A histidine in a helical stretch of the target, a YjgF-like protein from Clonostachys, offers a binder both a ring to lie against and a hydrogen-bonding partner. Nearby are nonpolar side chains and loops bearing glutamates. The binder is an antibody Fv. All structures and binding effects described here come from computation, not measurement.

Target: MVQCQHFAYPGMGQVLLKQHCYHQSIRIGDRIEVSGQGGWDTETGEVSKDVKTQIDQIFKNIDLALKDAGGKGWSQVYRITAYYIPETQHEDLMHMCNNIKKWIPGKEPLLTCVGVAKLTMEGMFMEIEVAAHDEEGGEAARKD

Starting Fv: VH: QVQLQESGPGLVKPSQTLSLTCTVSAYSVTNLVQSNWIRQHPGKGLEWIGYIDFIGFINYNPSLKSRVTISRDTSKNQFSLKLSSVTAADTAVYYCARLHLRTGSQSWGQGTTLTVSS VL: DIQMTQSPSSLSASVGDRVTITCRASQNIDDDLAWYQQKPGKVPKPLIYSASNLQSGVPSRFSGSGSGTDFTLTISSLQPEDVATYFCHQLGSSPRTFGAGTKLELK

Backbone model:
């Protein structure tokens, strides 16, 4: 029987768990799923007004959430869902694509990219959720 | 150093809307905080009015919910309280206060006295 | 609403005494309790957060303990400047509620 393990990375993740009752990532055997990450600083909660910096932070936060769940990070991601608002520019979407290439070189994941009217935190231009496959971590999580 | 400062009219007539503003320095209203309004009636204890948190979630004391609005202006690093249809029972010292959600530390403004008088 | 019952409502003590003030919540609030000191004409000053953690700048003679429903504020050796009213405050459930206060005076 595969257990569902829940994780909240330090700072923002633990605050969101206590204040808003959700985890940043879960492990179900070989699968790690990550809640939508915004470009918030994990210690202060600040979201940069520079949209490209904000997007870079999203990728760092996803890497943190994956590793907090025992994974190896972006290399194990097979599905990306990205949400953006009408104010997000084409060049910012290209910056997201450049980050995907940087963090997952030579391996193309599934991508869904959808425009939405609004995101939860003021100043957010983009939010990204991912799913990852981690066979080694799944074996460890199954005990023995 | 003053980090929270209430401002408002001091005297309000019955049935009017009270409007108070808290100006915040040394930290952002969006940095892992709950921004609270609390009041203290003459000769009585403290009453929590409500808060707005770093993601914009708002929580009101049910006893005041029908009359209260809390909002913020991130560009001015301010958060505000509006209390409609005031009566003499709303006469109190009004405080703004921050609760830092990671550390648990709190900071309070110096308070502003509101008197409701004909 | 969670009622916060403070005991005693007032007390007198001498400089150097150990002072204990209690607060009881009508329902479990885990450790989501804060203690405040208020001197006459002044704003409440935070002392303790999360039941037992000392706020920055608060003298070490102050301490907090308890969890669930029963909580205690202790002053290990009373000083003249500790004359004040002390409040507990629960942050575990909406509406957030305060105790009625404990007035501490010097003998």
């Amino acid at each position: 029987m595969v257990q569902c393990q829940h994780f909240a990375y330090p700072g923002m993740g633990q605050v969101l768990l206590k204040q808003h009752c959700y985890h940043q990532s879960i492990r179900i055997g070989d699968r790690i799923e990550v809640s939508g990450q915004g470009g918030w600083d994990t210690e202060t909660g600040e979201v940069s007004k520079d949209v490209k910096t904000q997007i870079d932070q999203i990728f760092k936060n996803i890497d943190l959430a994956l590793k907090d769940a025992g994974g190896k990070g972006w290399s194990q991601v097979y599905r990306i869902t990205a949400y953006y608002i009408p104010e997000t520019q084409h060049e910012d979407l290209m910056h997201m694509c450049n980050n995907i290439k940087k963090w997952i070189p030579g391996k193309e994941p599934l991508l869904t990219c959808v425009g939405v009217a609004k995101l939860t935190m003021e100043g957010m231009f983009m939010e990204i959720e991912v799913a990852a496959h981690d066979e080694e971590g799944g074996e460890a999580a199954r005990k023995d | 150093q003053v980090q929270l400062q209430e401002s408002g009219p001091g005297l309000v007539k019955p049935s009017q809307t009270l409007s108070l503003t808290c100006t915040v320095s040394a930290y952002s209203v969006t940095n892992l905080v709950q921004s609270n309004w609390i009041r203290q009636h003459p000769g009585k204890g403290l009453e929590w009015i409500g808060y707005i948190d770093f993601i914009g979630f708002i929580n009101y004391n049910p006893s005041l919910k029908s009359r209260v609005t809390i909002s913020r202006d991130t560009s001015k690093n301010q958060f505000s309280l509006k209390l409609s249809s005031v009566t003499a029972a709303d006469t109190a010292v009004y405080y703004c206060a921050r609760l830092h959600l990671r550390t648990g530390s709190q900071s309070w403004g110096q308070g502003t006295t509101l008197t409701v008088s004909s | 609403d969670i009622q916060m019952t403070q005991s005693p409502s007032s007390l007198s003590a001498s400089v150097g005494d150990r002072v204990t003030i209690t607060c009881r919540a009508s329902q479990n609030i885990d450790d989501d309790l804060a203690w405040y000191q208020q001197k006459p004409g002044k704003v409440p000053k935070p002392l303790i957060y999360s039941a037992s953690n000392l706020q920055s700048g608060v003298p070490s003679r102050f301490s907090g303990s308890g969890s669930g429903t029963d909580f205690t504020l202790t002053i290990s050796s009373l000083q003249p400047e500790d004359v004040a009213t002390y409040f507990c405050h629960q942050l575990g459930s909406s509406p957030r509620t305060f105790g009625a206060g404990t007035k501490l005076e010097l003998k």

H: and L: mark heavy- and light-chain residues, numbered sequentially along each chain. Unprefixed residues, such as that histidine, H20, are the target's. The baseline is the best design so far.

The first design is H:N31→G/H:R102→P. The asparagine, in CDR-H1, grazes T44 and E46, while the arginine, in CDR-H3, lies against G11 and E43. Once these edits are made, the binder is predicted to grip more tightly than the starting Fv, and both are carried forward. The glycine keeps the same faint contacts, and the proline settles on V15. A nonpolar ring suits valine and may stiffen the loop, though neither edit can be credited alone.

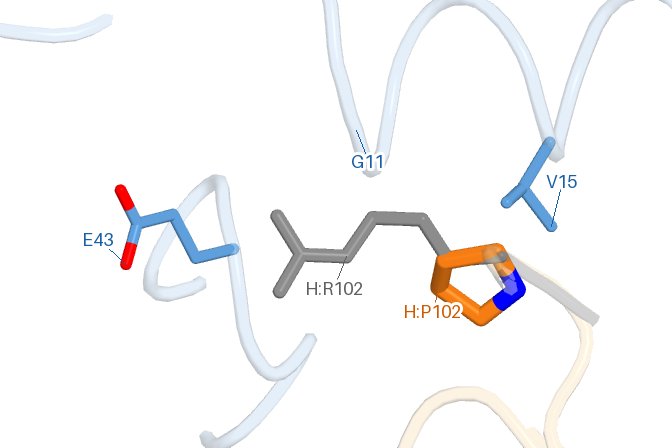
H:R102→P near G11, V15 and E43, with the old side chain gray, the new one orange and target residues blue. Throughout, dashed lines are the polar contacts of just the one model drawn; some don't hold up in repeat predictions, and the text doesn't count them.

Next comes H:L32→Y/L:D32→P. The CDR-H1 leucine nestles among M12, V15, T44 and G45, its backbone hydrogen-bonded to that of T44. The CDR-L1 aspartate forms a salt bridge with K18. In silico, affinity falls far below the baseline's. No reliable pose emerges, but tyrosine may crowd the leucine's niche, and proline cannot pair with lysine.

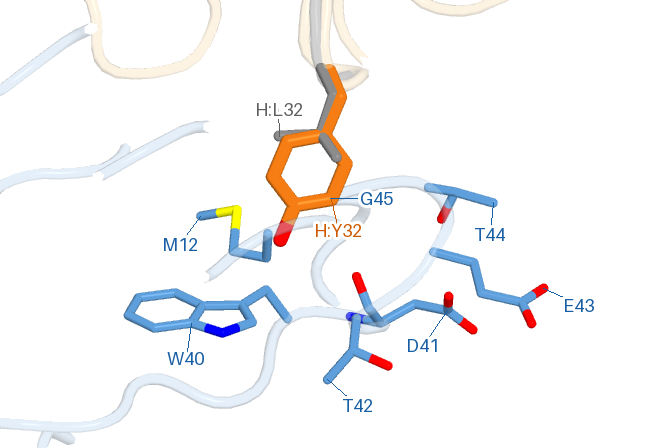
H:L32→Y, laid onto the earlier pose, near M12, T44 and G45.

H:L32→F/L:D32→E replaces the same nestled leucine and bridging aspartate. Scored against the baseline, its predicted binding is much worse. The model cannot place it with confidence. Since glutamate preserves the charge, suspicion falls on the aromatic ring, although the longer acid could also fit poorly.

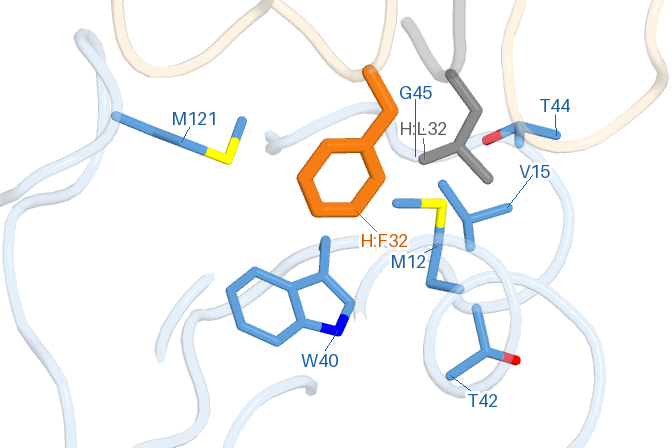
H:L32→F near M12, V15, T44 and G45.

H:F54→M/L:D32→Y again alters the partner of K18, along with a CDR-H2 ring that contacts M12, V15, L16, H20 and M121. With these edits present, the binder's hold is expected to loosen sharply. The pose is uncertain. Flexible methionine may cover this greasy patch less well than a flat ring, and the charge pair is lost too.

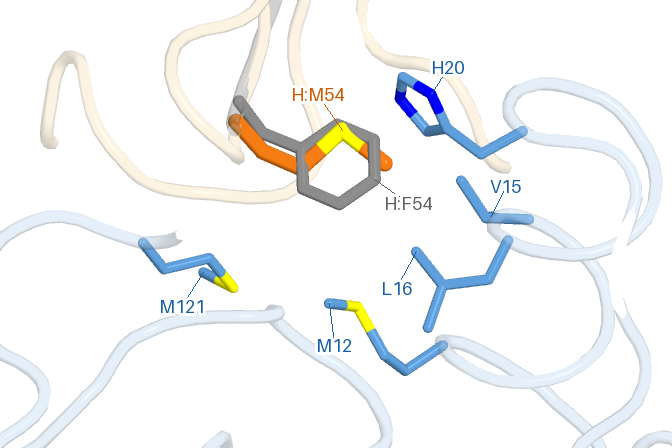
H:F54→M among M12, V15, L16, H20 and M121.

H:L32→R/H:D53→A changes the leucine beside M12 and V15 and the CDR-H2 aspartate that hydrogen-bonds to H20. Once both are replaced, the modelled grip is far looser than the baseline's. No dependable structure results. Arginine would bring charge into largely nonpolar surroundings, and alanine's side chain cannot bond to histidine, so either could be responsible.

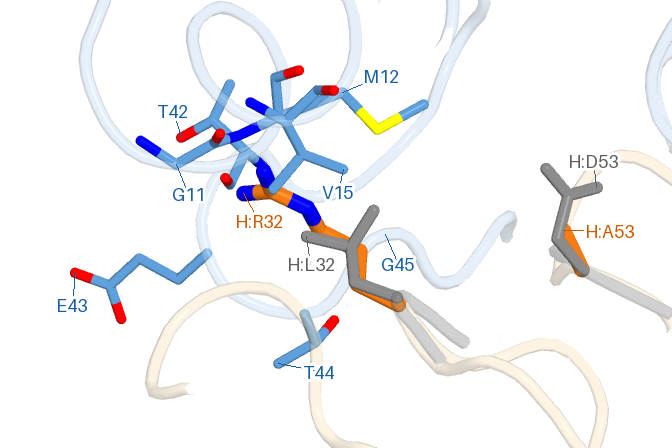
H:L32→R/H:D53→A, laid onto the earlier pose, with M12, V15, T44 and G45.

In H:I55→M/H:P102→R, the CDR-H2 isoleucine rests on H20, T120 and M121, and the proline on V15. In silico, affinity is on par with the baseline, which stays in place. Methionine keeps the isoleucine's contacts and adds L16. The restored arginine returns to G11 and E43, bonding to the latter's backbone. Elsewhere, H:S28 bonds to E46 and H:F57 reaches T120. Both edited positions may be tolerant, or a gain at one may cancel a loss at the other.

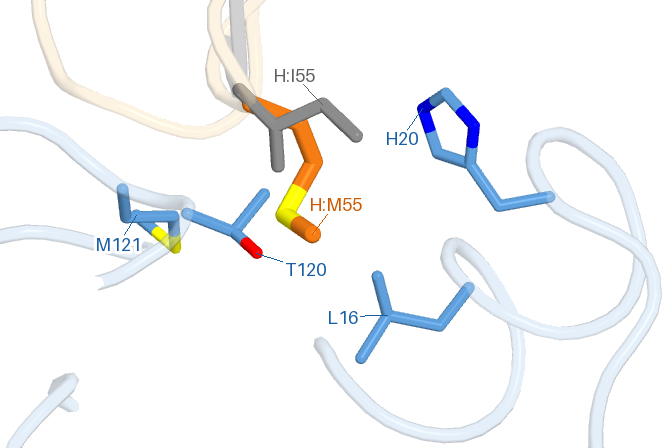
H:I55→M near L16, H20, T120 and M121.

H:L32→N/H:F57→Y edits the leucine in its niche and a CDR-H2 phenylalanine lying on H20. Its computed binding is judged far worse than the baseline's, with no trustworthy pose. Asparagine is close to leucine in size but polar, which suggests that the niche needs nonpolar character. The tyrosine's added hydroxyl cannot be ruled out, however.

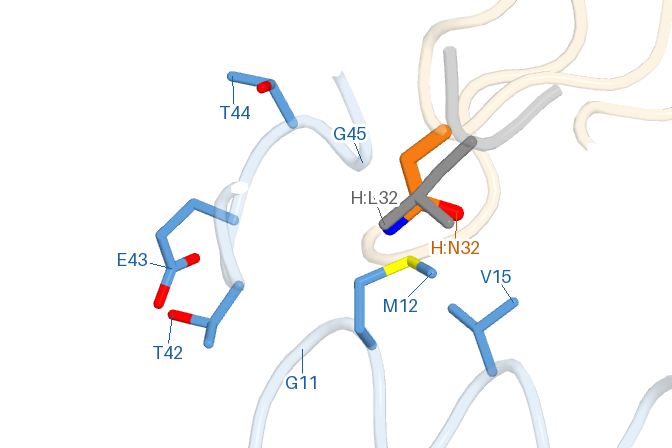
H:L32→N near M12, V15, T44 and G45.

H:L101→I/H:P102→T concerns CDR-H3, where the leucine touches V15 and Q19 and the proline also meets V15. With this pair present, the predicted hold loosens greatly. The binding geometry is unresolved. Two adjacent β-branched residues might reshape the loop where it meets the helix.

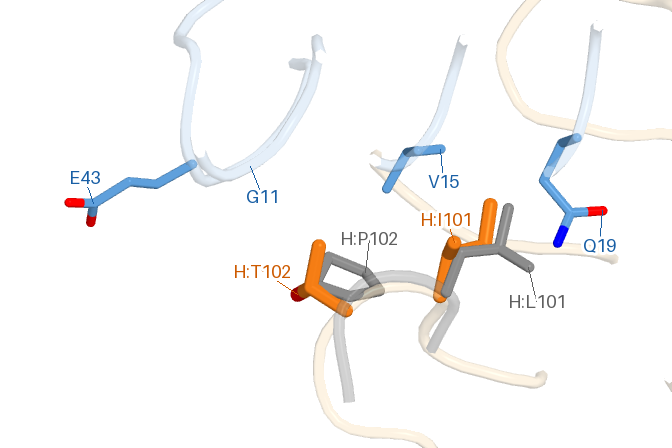
H:L101→I/H:P102→T near G11, V15, Q19 and E43.

H:D53→E/H:Q106→P changes the aspartate bonded to H20 and a CDR-H3 glutamine with no lasting target contact. Once these edits are made, the binder is expected to grip more tightly, and this design becomes the baseline. Glutamate keeps the bond to H20, the proline makes no stable contact, and H:S28 gains a bond to E46. The contacts do not settle the cause: the longer acid may reach H20 more comfortably, or proline may steady the loop.

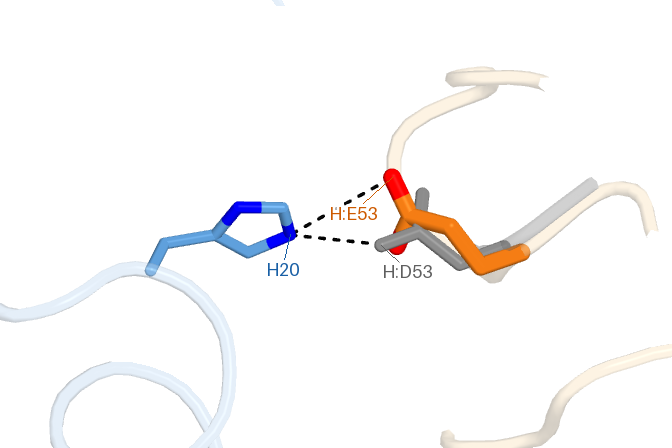
H:D53→E beside H20.

In H:T30→D/H:F54→A, the CDR-H1 threonine hydrogen-bonds to E46 in the current baseline, and the phenylalanine covers M12, V15, L16 and H20. In silico, affinity declines steeply. No convincing pose is found. Aspartate would set like charges together at E46, while alanine would leave the nonpolar patch largely bare.

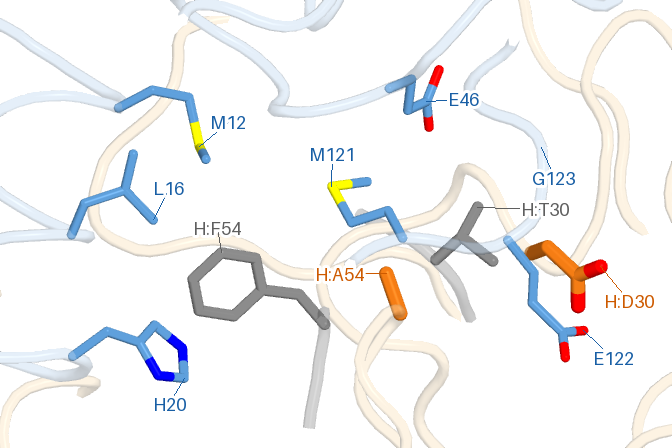
H:T30→D/H:F54→A with M12, L16, H20 and E46.

H:L32→W/H:E53→D replaces the leucine next to T44 and G45 and the glutamate bonded to H20. Against the baseline, its predicted binding is far worse, and its placement is uncertain. Aspartate bonded to H20 in earlier baselines, so the bulky tryptophan is the likelier cause.

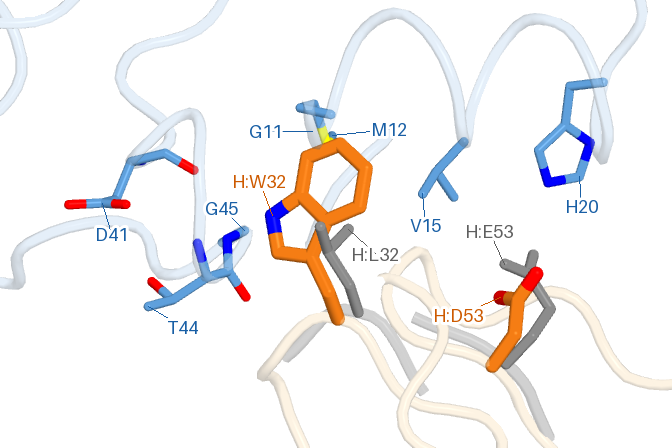
H:L32→W/H:E53→D, laid onto the earlier pose, with M12, V15, H20 and T44.

H:T30→S/L:D32→F alters the threonine bonded to E46 and the aspartate paired with K18. With both edits present, the hold is predicted to loosen. Serine merely brushes G45, phenylalanine lies against K18, and H:S28 rests on E46. These contacts apparently fail to repay a lost hydrogen bond and salt bridge. Because a pose survives without that bridge, the heavy-chain edits probably contributed to the steeper losses in earlier designs that changed L:D32.

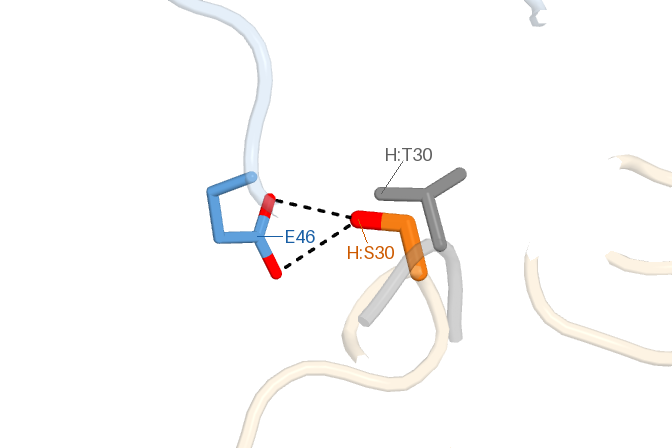
H:T30→S near E46.

In H:Q34→T/H:I55→Q, the CDR-H1 glutamine hydrogen-bonds to Q19, and the isoleucine sits on H20 and M121. Once they are exchanged, the modelled grip is looser than the baseline's. Threonine, probably too short, makes no lasting contact. The new glutamine bonds to H20 and still touches M121, but that seems not to offset the lost Q19 bond or its own greater polarity.

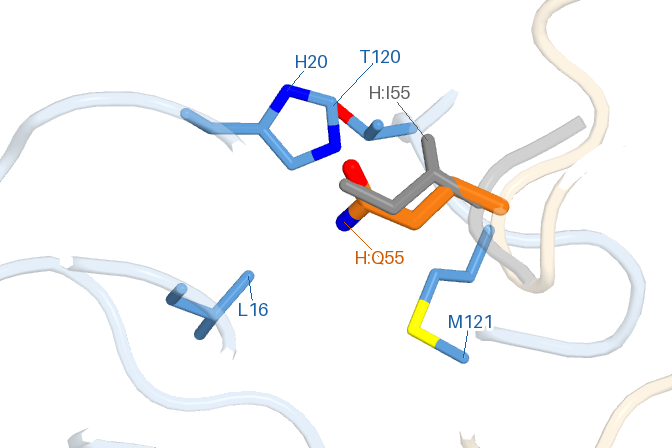
H:I55→Q near L16, H20, T120 and M121.

H:S28→I/H:L32→F changes the CDR-H1 serine bonded to E46 and the leucine among M12, V15, T44 and G45. In silico, affinity drops far below the baseline's, and no credible pose remains. Isoleucine lacks the serine's hydroxyl. Phenylalanine has now accompanied a large loss with two different partner edits, strengthening the inference that the niche fits leucine closely.

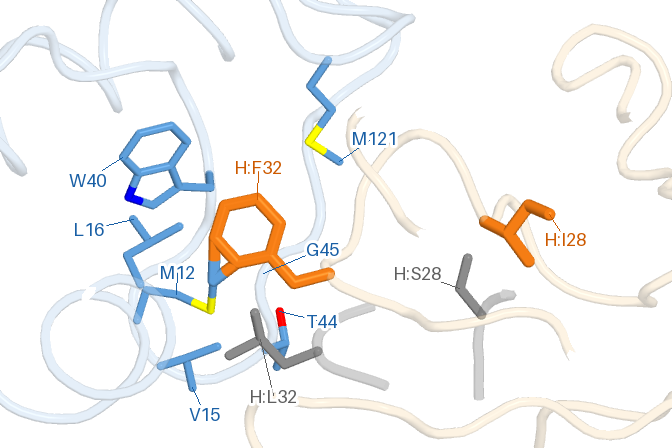
H:S28→I/H:L32→F with M12, V15, T44 and G45.

The best design overall is H:N31→G/H:D53→E/H:R102→P/H:Q106→P. It is predicted to bind far better than the starting Fv, with a moderately confident interface.

Final Fv: VH: QVQLQESGPGLVKPSQTLSLTCTVSAYSVTGLVQSNWIRQHPGKGLEWIGYIEFIGFINYNPSLKSRVTISRDTSKNQFSLKLSSVTAADTAVYYCARLHLPTGSPSWGQGTTLTVSS VL: DIQMTQSPSSLSASVGDRVTITCRASQNIDDDLAWYQQKPGKVPKPLIYSASNLQSGVPSRFSGSGSGTDFTLTISSLQPEDVATYFCHQLGSSPRTFGAGTKLELK

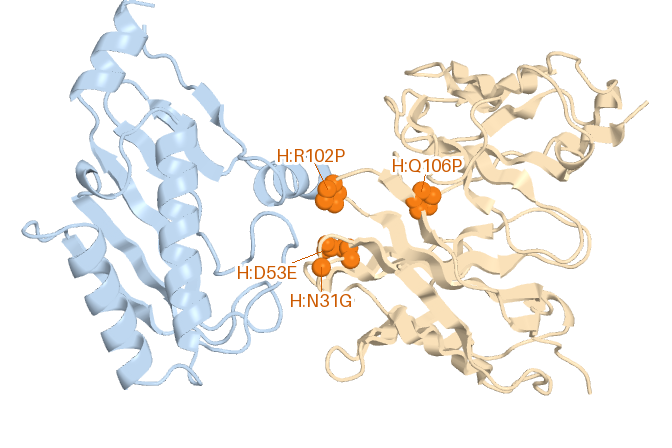
The final complex, with the target pale blue, the binder pale orange and side chains that differ from the start as orange spheres.

The predictions favor a nonpolar center over M12, V15 and L16, made of leucine at H:32 and phenylalanine at H:54, with H:L101 and H:P102 also on V15. H20 is best served by an acid at H:53, glutamate in the best design, and nonpolar neighbors at H:55 and H:57. Around the rim, the favored arrangement pairs H:S28, H:T30 and the backbone of H:G31 with E46, H:Q34 with Q19, and L:D32 with K18. The untested framework residues H:R72 and H:T74 engage E122.

Since edits always came in pairs, single-position lessons remain inferences. The predictions argue most consistently against aromatic, charged or polar replacements for H:L32. They also discourage giving up the ring at H:54, placing an acid beside E46, or removing the polar partners of K18 and Q19.